Researcher: How does an antibody hold a site where an exposed phenylalanine, which needs shelter from water, lies among arginines and other polar groups, which need water or bonding partners? The target is an HTH LytTR-type domain-containing protein.

Target sequence: MLHDGNYFQVAPEEIYYFEAVDNKVFLYLEKEVYETKRKLYELEQIFQGTDFFRASKSCIVNLAKVKSLSPAFNGRFEAFMRNGERVMISRQYVSALKEKLGL

Starting antibody Fv: VH: EVQLVESGGGLVQPGRSLRLSCTASGFTFSKYTMDWVRQAPGKGLEWVAEIGPKALGGHTEYAESVKGRFTISRDDSKSIVYLQMNSLRTEDTALYYCTRNGGDPDDPDDHDYFAVWGKGTTVTVSS VL: DIQMTQSPSSVSASVGDRVTITCRASQSVRNELNWYQQKPGKAPKLLIYKSSSLHSGVPSRFSGSGSGTDFTLTISSLQPEDFASYFCQQEYGVPSTFGGGTKVEME

Predicted complex (target, then binder):
Amino acid sequence: MLHDGNYFQVAPEEIYYFEAVDNKVFLYLEKEVYETKRKLYELEQIFQGTDFFRASKSCIVNLAKVKSLSPAFNGRFEAFMRNGERVMISRQYVSALKEKLGL
Amino acid sequence: EVQLVESGGGLVQPGRSLRLSCTASGFTFSKYTMDWVRQAPGKGLEWVAEIGPKALGGHTEYAESVKGRFTISRDDSKSIVYLQMNSLRTEDTALYYCTRNGGDPDDPDDHDYFAVWGKGTTVTVSS
Amino acid sequence: DIQMTQSPSSVSASVGDRVTITCRASQSVRNELNWYQQKPGKAPKLLIYKSSSLHSGVPSRFSGSGSGTDFTLTISSLQPEDFASYFCQQEYGVPSTFGGGTKVEME
Repeated sequence: MLHDGNYFQVAPEEIYYFEAVDNKVFLYLEKEVYETKRKLYELEQIFQGTDFFRASKSCIVNLAKVKSLSPAFNGRFEAFMRNGERVMISRQYVSALKEKLGL
Repeated sequence: EVQLVESGGGLVQPGRSLRLSCTASGFTFSKYTMDWVRQAPGKGLEWVAEIGPKALGGHTEYAESVKGRFTISRDDSKSIVYLQMNSLRTEDTALYYCTRNGGDPDDPDDHDYFAVWGKGTTVTVSS
Repeated sequence: DIQMTQSPSSVSASVGDRVTITCRASQSVRNELNWYQQKPGKAPKLLIYKSSSLHSGVPSRFSGSGSGTDFTLTISSLQPEDFASYFCQQEYGVPSTFGGGTKVEME
């Protein structure tokens, strides 16, 4: 992972979510942010079968780091993360979320 | 031409039931979330219920004031959304609008907002 | 529920006036706020969605701004057809909720 021109190794269990911004992909830890050269679809493949879940076109969220989920309007869900951040699950992905969680 | 036409309103006594219908035309009905919004005489707007596309899980949500008494449903083959209203109360008296919400799920620029409304159907609950 | 407090409840204005209407949400709705116009006996008409996006066919004299909890609808130069009621709606939480409305009437 790239940070300040250096590469860092990040354990997957420390990651809260990935977010695509301006054709770059960032990973967010509890307090730190790193860039990865991987695209979201590649990360989705790498983390297949884990708690990492595609939450929108621009986001993959670690469900192990979710404190609670609540409905949002228009069939969406909002994930309240254990570090206090909030991540929206867009309505296209809500059915898959419910299936994954046995809801 | 996109149209929504409500029907089924009327005068009823408290405790009785009515079923409202909203017939849609001019768009692919099964792709859209459909909502009911009501407006009491001389009052503002109150969102009542919504039902999402079956392909996206068919979610339903209700305002707390109607939960347990009203049921929203849809028949995609007929392009109709229904509102079954049981145990009606005088405070349910309103003009009931059918609205289209939610965009085409295959179009990232199609946004969730109430841009298409019917003309409404009046429900009066009075002794 | 997220309460929407709209002000003023009414305004008397003349053609050509600048009219400003505000909505305040009881908690953040991010940018998920719409503005509507409603004339007597008619269904609401969408003016602004996502706080500041102008709906197709709406004149450019209408504009919206704000995010979070504080939002504004502005009519830059009031026209005769703009005498109507206006209200905001948040689409973030469940239930969706509307402001109480602002009646814009001729002075």

Modeller: The structures and the changes in binding are all computed predictions, with no measurement to confirm them. Numbering is sequential along each chain; H: and L: mark the antibody's heavy and light chains, and target residues have no prefix.

At the start, Phe73 is surrounded by H:Trp47, H:Glu50, H:Phe114, L:Glu91, L:Val94 and L:Ser96. Nearby, L:Glu32 forms a salt bridge with Arg76, and H:Asp112 forms another with Arg91.

Researcher: What does H:Glu50Trp do in CDR-H2?

Modeller: The modelled interface deteriorates sharply. The glutamate rests against Phe73 and hydrogen-bonds to the Asn74 backbone. The variant has no reliable predicted placement, so its contacts are unknown, but tryptophan probably sacrifices that bond and crowds the ring.

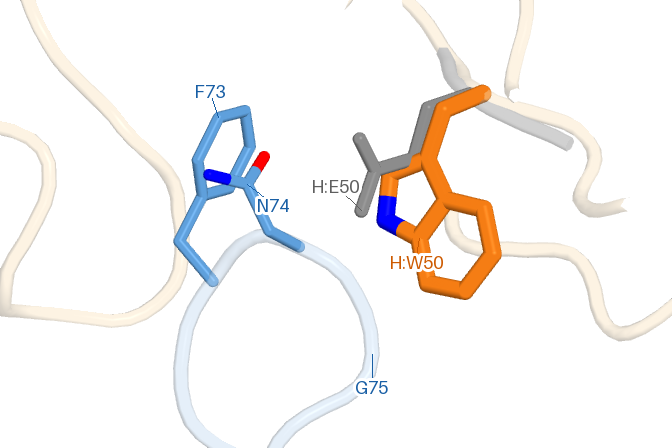
H:Glu50Trp is overlaid on the earlier pose, with the old side chain gray, the new one orange, and target Phe73, Asn74 and Gly75 blue. In every panel, a dashed line is a polar contact in that particular model; the text counts only contacts that most of the models share.

Researcher: And H:Asp35Ile, in CDR-H1?

Modeller: It brings a large deterioration. The aspartate only grazes Phe73, yet with isoleucine the antibody cannot be placed confidently. So little contact does not explain the loss; the aspartate may help organize the antibody's own binding surface.

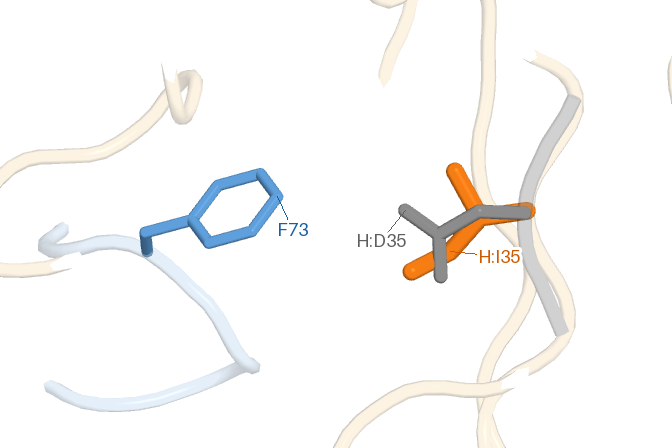
H:Asp35Ile is superimposed on the earlier pose beside Phe73.

Researcher: How does H:Gly57Asn fare in CDR-H2?

Modeller: The modelled interface deteriorates greatly. Glycine just brushes Ser95, and asparagine leaves the binding arrangement uncertain. Glycine needs little room and allows unusual backbone angles, either of which could matter in this loop.

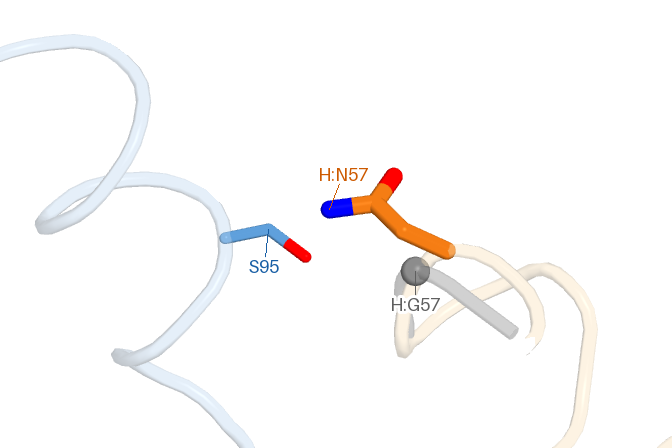
H:Gly57Asn appears near Ser95, laid onto the earlier pose.

Researcher: What about H:Asp35Thr together with L:Tyr92Val in CDR-L3?

Modeller: Together they make the interface deteriorate severely, leaving no dependable model of the complex. The tyrosine lies against Met88 and hydrogen-bonds to Glu78, while its backbone bonds to that of Phe73. Valine lacks both its reach and its hydroxyl. However, H:Asp35 changes too, so neither edit can take the blame alone.

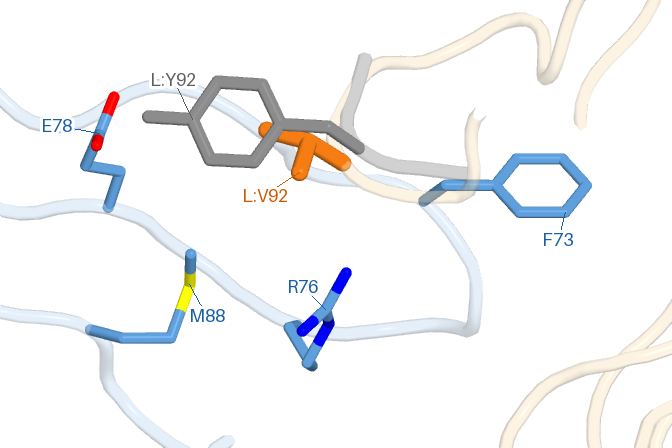
L:Tyr92Val is overlaid on the earlier pose with Phe73, Arg76, Glu78 and Met88.

Researcher: What happens with H:Pro108Asp in CDR-H3?

Modeller: The modelled interface is essentially unchanged. Proline has only a glancing contact with Lys57, and aspartate has equally faint ones with Arg91 and Gln92. H:Asp112 gains a salt bridge to Arg76 without evident net benefit. The starting sequence remains the best design so far.

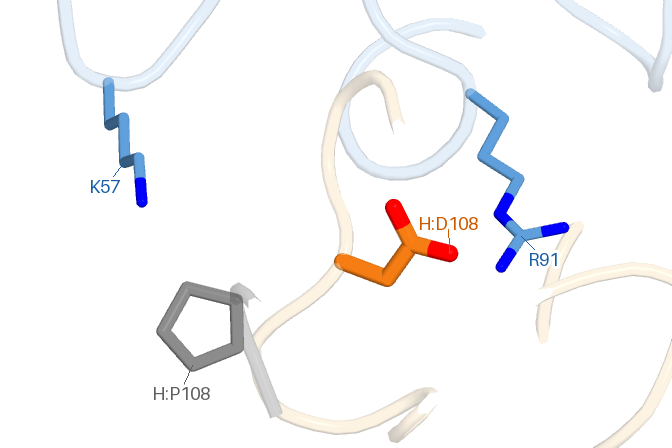
H:Pro108Asp is shown with Lys57 and Arg91.

Researcher: Suppose H:Glu50Phe is paired with L:Arg30Asp in CDR-L1?

Modeller: The deterioration is large, and the variant's position on the target is unresolved. Like tryptophan, phenylalanine cannot accept the hydrogen bond that H:Glu50 receives from the Asn74 backbone. L:Arg30 skims Glu78, Arg86 and Met88, so an aspartate there might repel Glu78. The two effects cannot be separated.

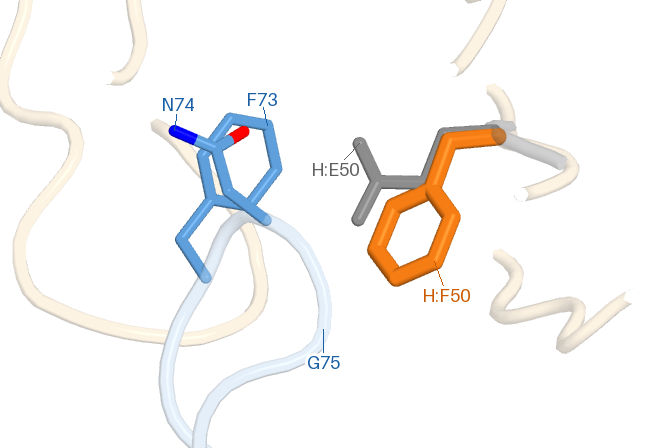
H:Glu50Phe is superimposed on the earlier pose near Phe73, Asn74 and Gly75.

Researcher: What comes of H:Asp112Gly in CDR-H3 with L:Gly93Ala in CDR-L3?

Modeller: The modelled interface improves, and this becomes the best design so far. H:Asp112 gives up its Arg91 salt bridge and its hydrogen bond and packing with Asn74; glycine merely brushes Phe73 and Asn74. Light-chain position 93 grazes Phe73 either way.

Elsewhere, H:Pro108 settles against Gln92 and H:His111 against Arg91, while H:Gly103 loses its backbone bond to Arg91. CDR-H3 may find a better overall fit, though neither edit is tested alone.

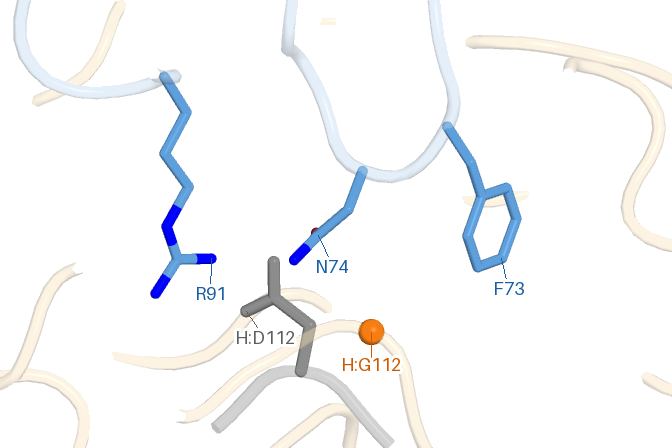
H:Asp112Gly is shown with Phe73, Asn74 and Arg91.

Researcher: With that pair carried forward, what does H:Asp35Ala do?

Modeller: The interface deteriorates steeply, with no trustworthy placement. Alanine is small, so excess bulk cannot account for every loss at this position. The aspartate's faint contact with Phe73 explains little, and I infer that its carboxylate supports the surrounding antibody structure.

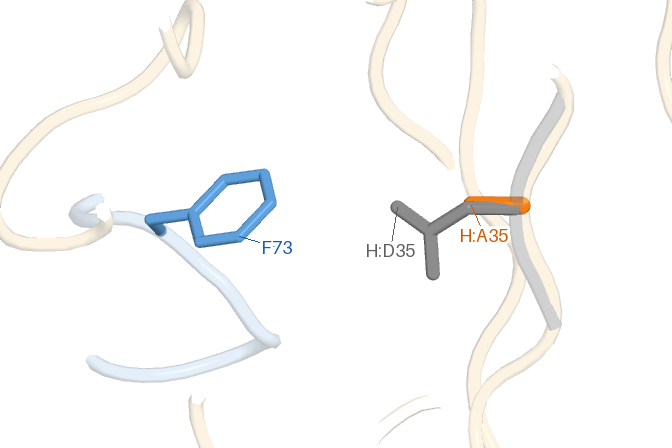
H:Asp35Ala is laid onto the earlier pose next to Phe73.

Researcher: How about L:Tyr92Asn?

Modeller: The modelled interface deteriorates. Asparagine keeps the backbone bond to Phe73 but loses the hydrogen bond to Glu78 and the packing against Glu78 and Met88. H:Leu56 also loses its backbone bond to Ser95. A new salt bridge from L:Arg30 to Glu78 does not make up the difference, suggesting that the tyrosine side chain itself matters.

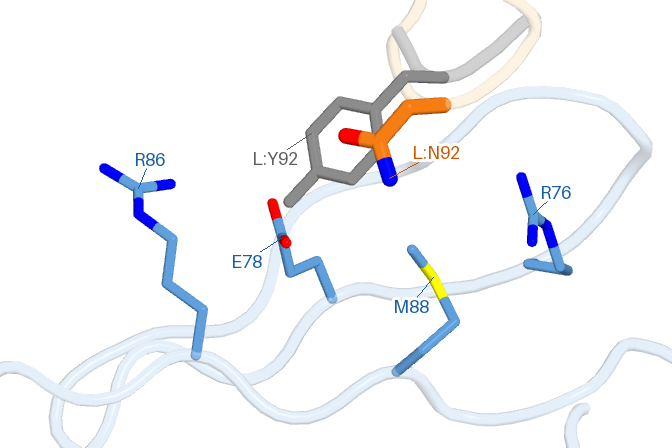
L:Tyr92Asn appears with Arg76, Glu78, Arg86 and Met88.

Researcher: What is the effect of H:Thr33Trp in CDR-H1?

Modeller: This variant's interface deteriorates as well. Threonine hydrogen-bonds to Asn74 and Arg91, whereas tryptophan simply lies against them and Gly75. Its neighbors adjust: H:Leu56 trades Arg91 for Gln92, H:Glu50 gains a bond to Asn74, and H:His59 loses its Asn74 packing and its bond to the Gly75 backbone. Added bulk seems a poor substitute for a well-placed hydroxyl.

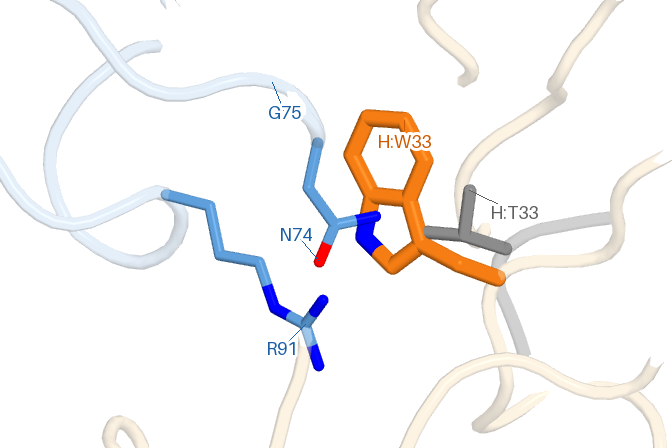
H:Thr33Trp is drawn with Asn74, Gly75 and Arg91.

Researcher: And L:Val94Lys, in CDR-L3?

Modeller: A severe deterioration follows. Valine presses against Ala72 and Phe73, while the lysine variant yields no reliable contacts to inspect. A long, charged side chain is probably costly to bury against this nonpolar patch.

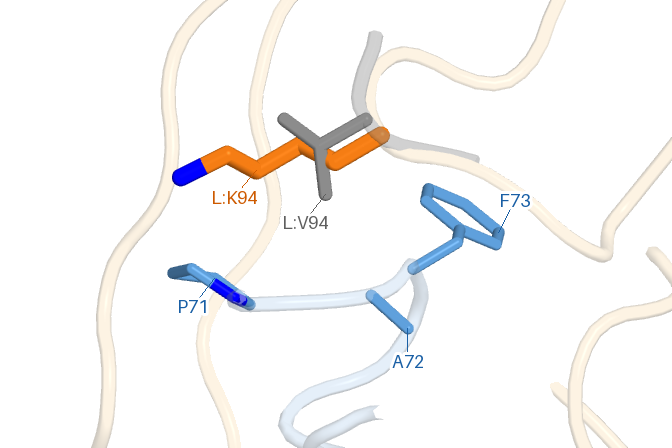
L:Val94Lys is shown beside Pro71, Ala72 and Phe73.

Researcher: In the same loop, what does L:Ser96Tyr do?

Modeller: The modelled interface deteriorates markedly. Serine sits directly against Phe73, and with tyrosine the complex is no longer predicted with confidence. The added ring plausibly takes up space that the target's ring needs.

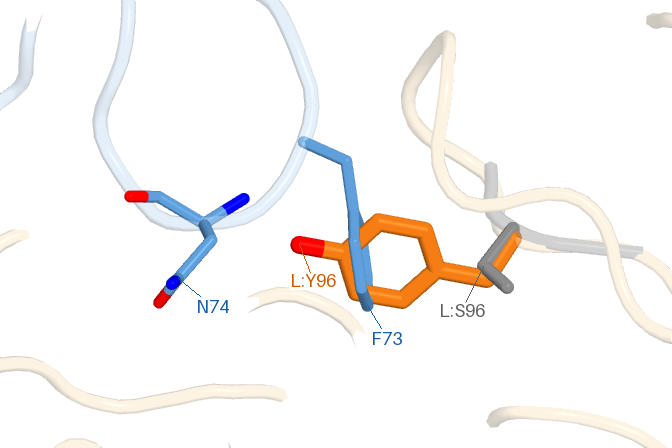
L:Ser96Tyr is overlaid on the earlier pose with Phe73 and Asn74.

Researcher: How does H:Gly57Gln compare with the best design so far?

Modeller: The interface deteriorates. Glutamine turns a faint contact with Ser95 into packing and a hydrogen bond, and H:Glu50 gains a bond to Asn74. But the H:Leu56 backbone lets go of Ser95, and H:Thr33 loses its bond to Asn74. Taken with the asparagine variant, this suggests that a side chain here disturbs the loop's fit.

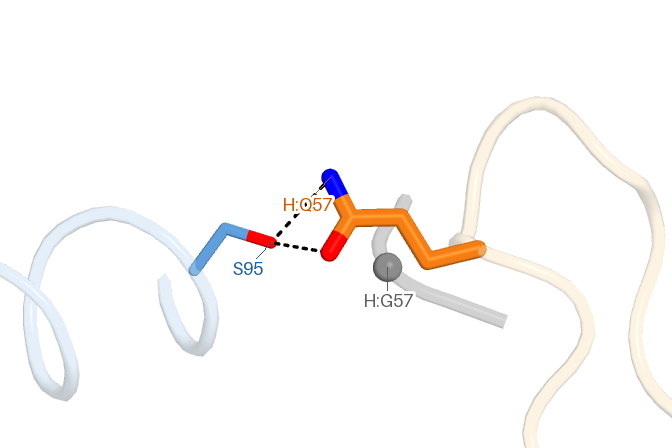
H:Gly57Gln is drawn next to Ser95.

Researcher: What does H:Pro108Asp do now that H:Gly112 and L:Ala93 are present?

Modeller: Here the modelled interface improves, and the edit is kept. Proline lies against Lys57 and Gln92, while aspartate has no consistent target contact in this model. The gains appear at H:Asp110, which meets Arg76, hydrogen-bonds to Ser90 and bonds through its backbone to Asn74, as H:His111 leaves Arg91.

Removing proline's constraint may let the loop settle differently. Since the same edit is neutral in the starting design, its value appears to depend on the accompanying residues.

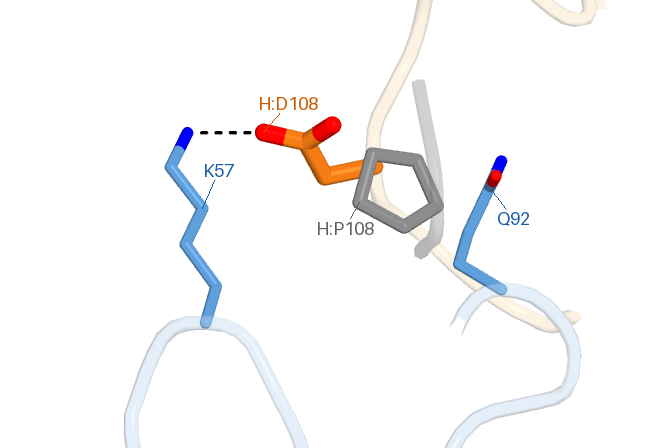
H:Pro108Asp is shown with Lys57 and Gln92.

Researcher: What about H:Leu56Ile in CDR-H2 combined with L:Val94Thr?

Modeller: With this pair the interface deteriorates. Isoleucine retains leucine's packing against Arg91 and Gln92 and its backbone bond to Ser95. Threonine exchanges valine's packing, here against Pro71 and Ala72, for hydrogen bonds to the backbones of Ala72 and Phe73. H:Asp110 also loses a salt bridge to Arg91. Reduced nonpolar contact may contribute, but neither edit is isolated.

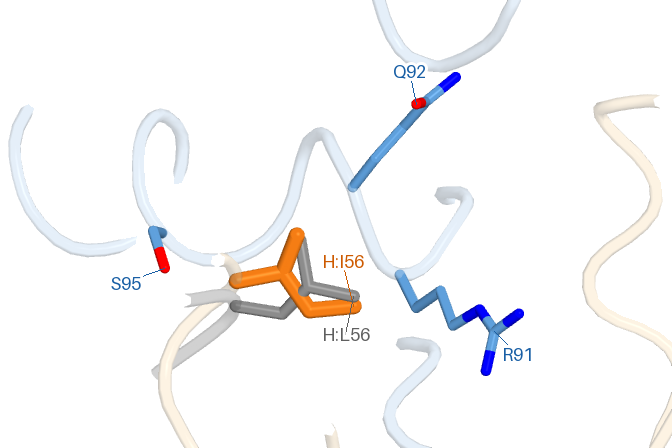
H:Leu56Ile appears with Arg91, Gln92 and Ser95.

Researcher: And L:Glu91Thr, in CDR-L3?

Modeller: The modelled interface improves, so this edit is carried forward. Both residues lie against Phe73 and bond through their backbone to Arg76, and H:Asp110 loses its Arg91 salt bridge. These contacts do not explain the gain. Possibly a small neutral side chain is easier to bury beside the ring than this carboxylate.

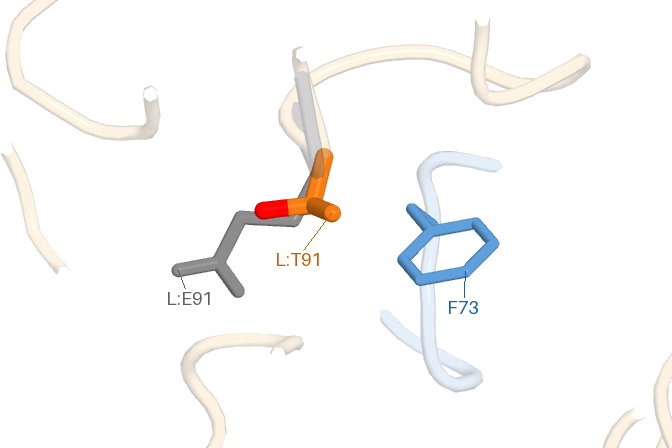
L:Glu91Thr is drawn beside Phe73.

Researcher: Which design is best overall?

Modeller: It is the one carrying H:Pro108Asp, H:Asp112Gly, L:Glu91Thr and L:Gly93Ala: VH: EVQLVESGGGLVQPGRSLRLSCTASGFTFSKYTMDWVRQAPGKGLEWVAEIGPKALGGHTEYAESVKGRFTISRDDSKSIVYLQMNSLRTEDTALYYCTRNGGDPDDDDDHGYFAVWGKGTTVTVSS VL: DIQMTQSPSSVSASVGDRVTITCRASQSVRNELNWYQQKPGKAPKLLIYKSSSLHSGVPSRFSGSGSGTDFTLTISSLQPEDFASYFCQQTYAVPSTFGGGTKVEME

Its modelled interface is greatly improved over the start and is predicted with confidence. In this complex, H:Asp108 does reach the target, forming a salt bridge with Lys57.

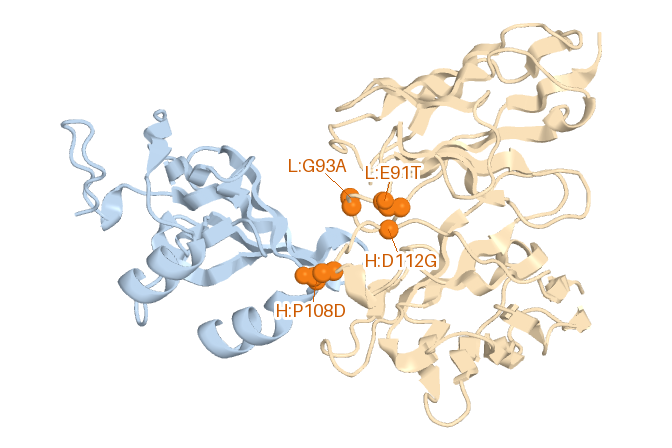
The whole final complex shows the target in pale blue, the antibody in pale orange, and side chains that differ from the start as orange spheres.

Researcher: What does this target want from a binder?

Modeller: The predictions favor a close enclosure for Phe73, built from aromatic H:Trp47 and H:Phe114, nonpolar L:Val94, and compact L:Thr91 and L:Ser96. H:Glu50 completes it while bonding to the Asn74 backbone.

Around that core they favor specific partners: a small hydroxyl at H:Thr33 for Asn74 and Arg91, an acid at L:Glu32 for Arg76, and the ring and hydroxyl of L:Tyr92 for Met88 and Glu78. H:Leu56 covers Arg91 and Gln92, and H:His59 covers Asn74 and Gly75. The preferred CDR-H3 contains H:Asp108 and H:Gly112, the latter seen only alongside L:Ala93, and brings H:Asp110 against Asn74, Arg76, Ser90 and Arg91.

The predictions disfavor extra rings crowding Phe73 or Asn74, lysine in place of L:Val94, and replacement of H:Asp35 or H:Gly57, even though those two hardly meet the target.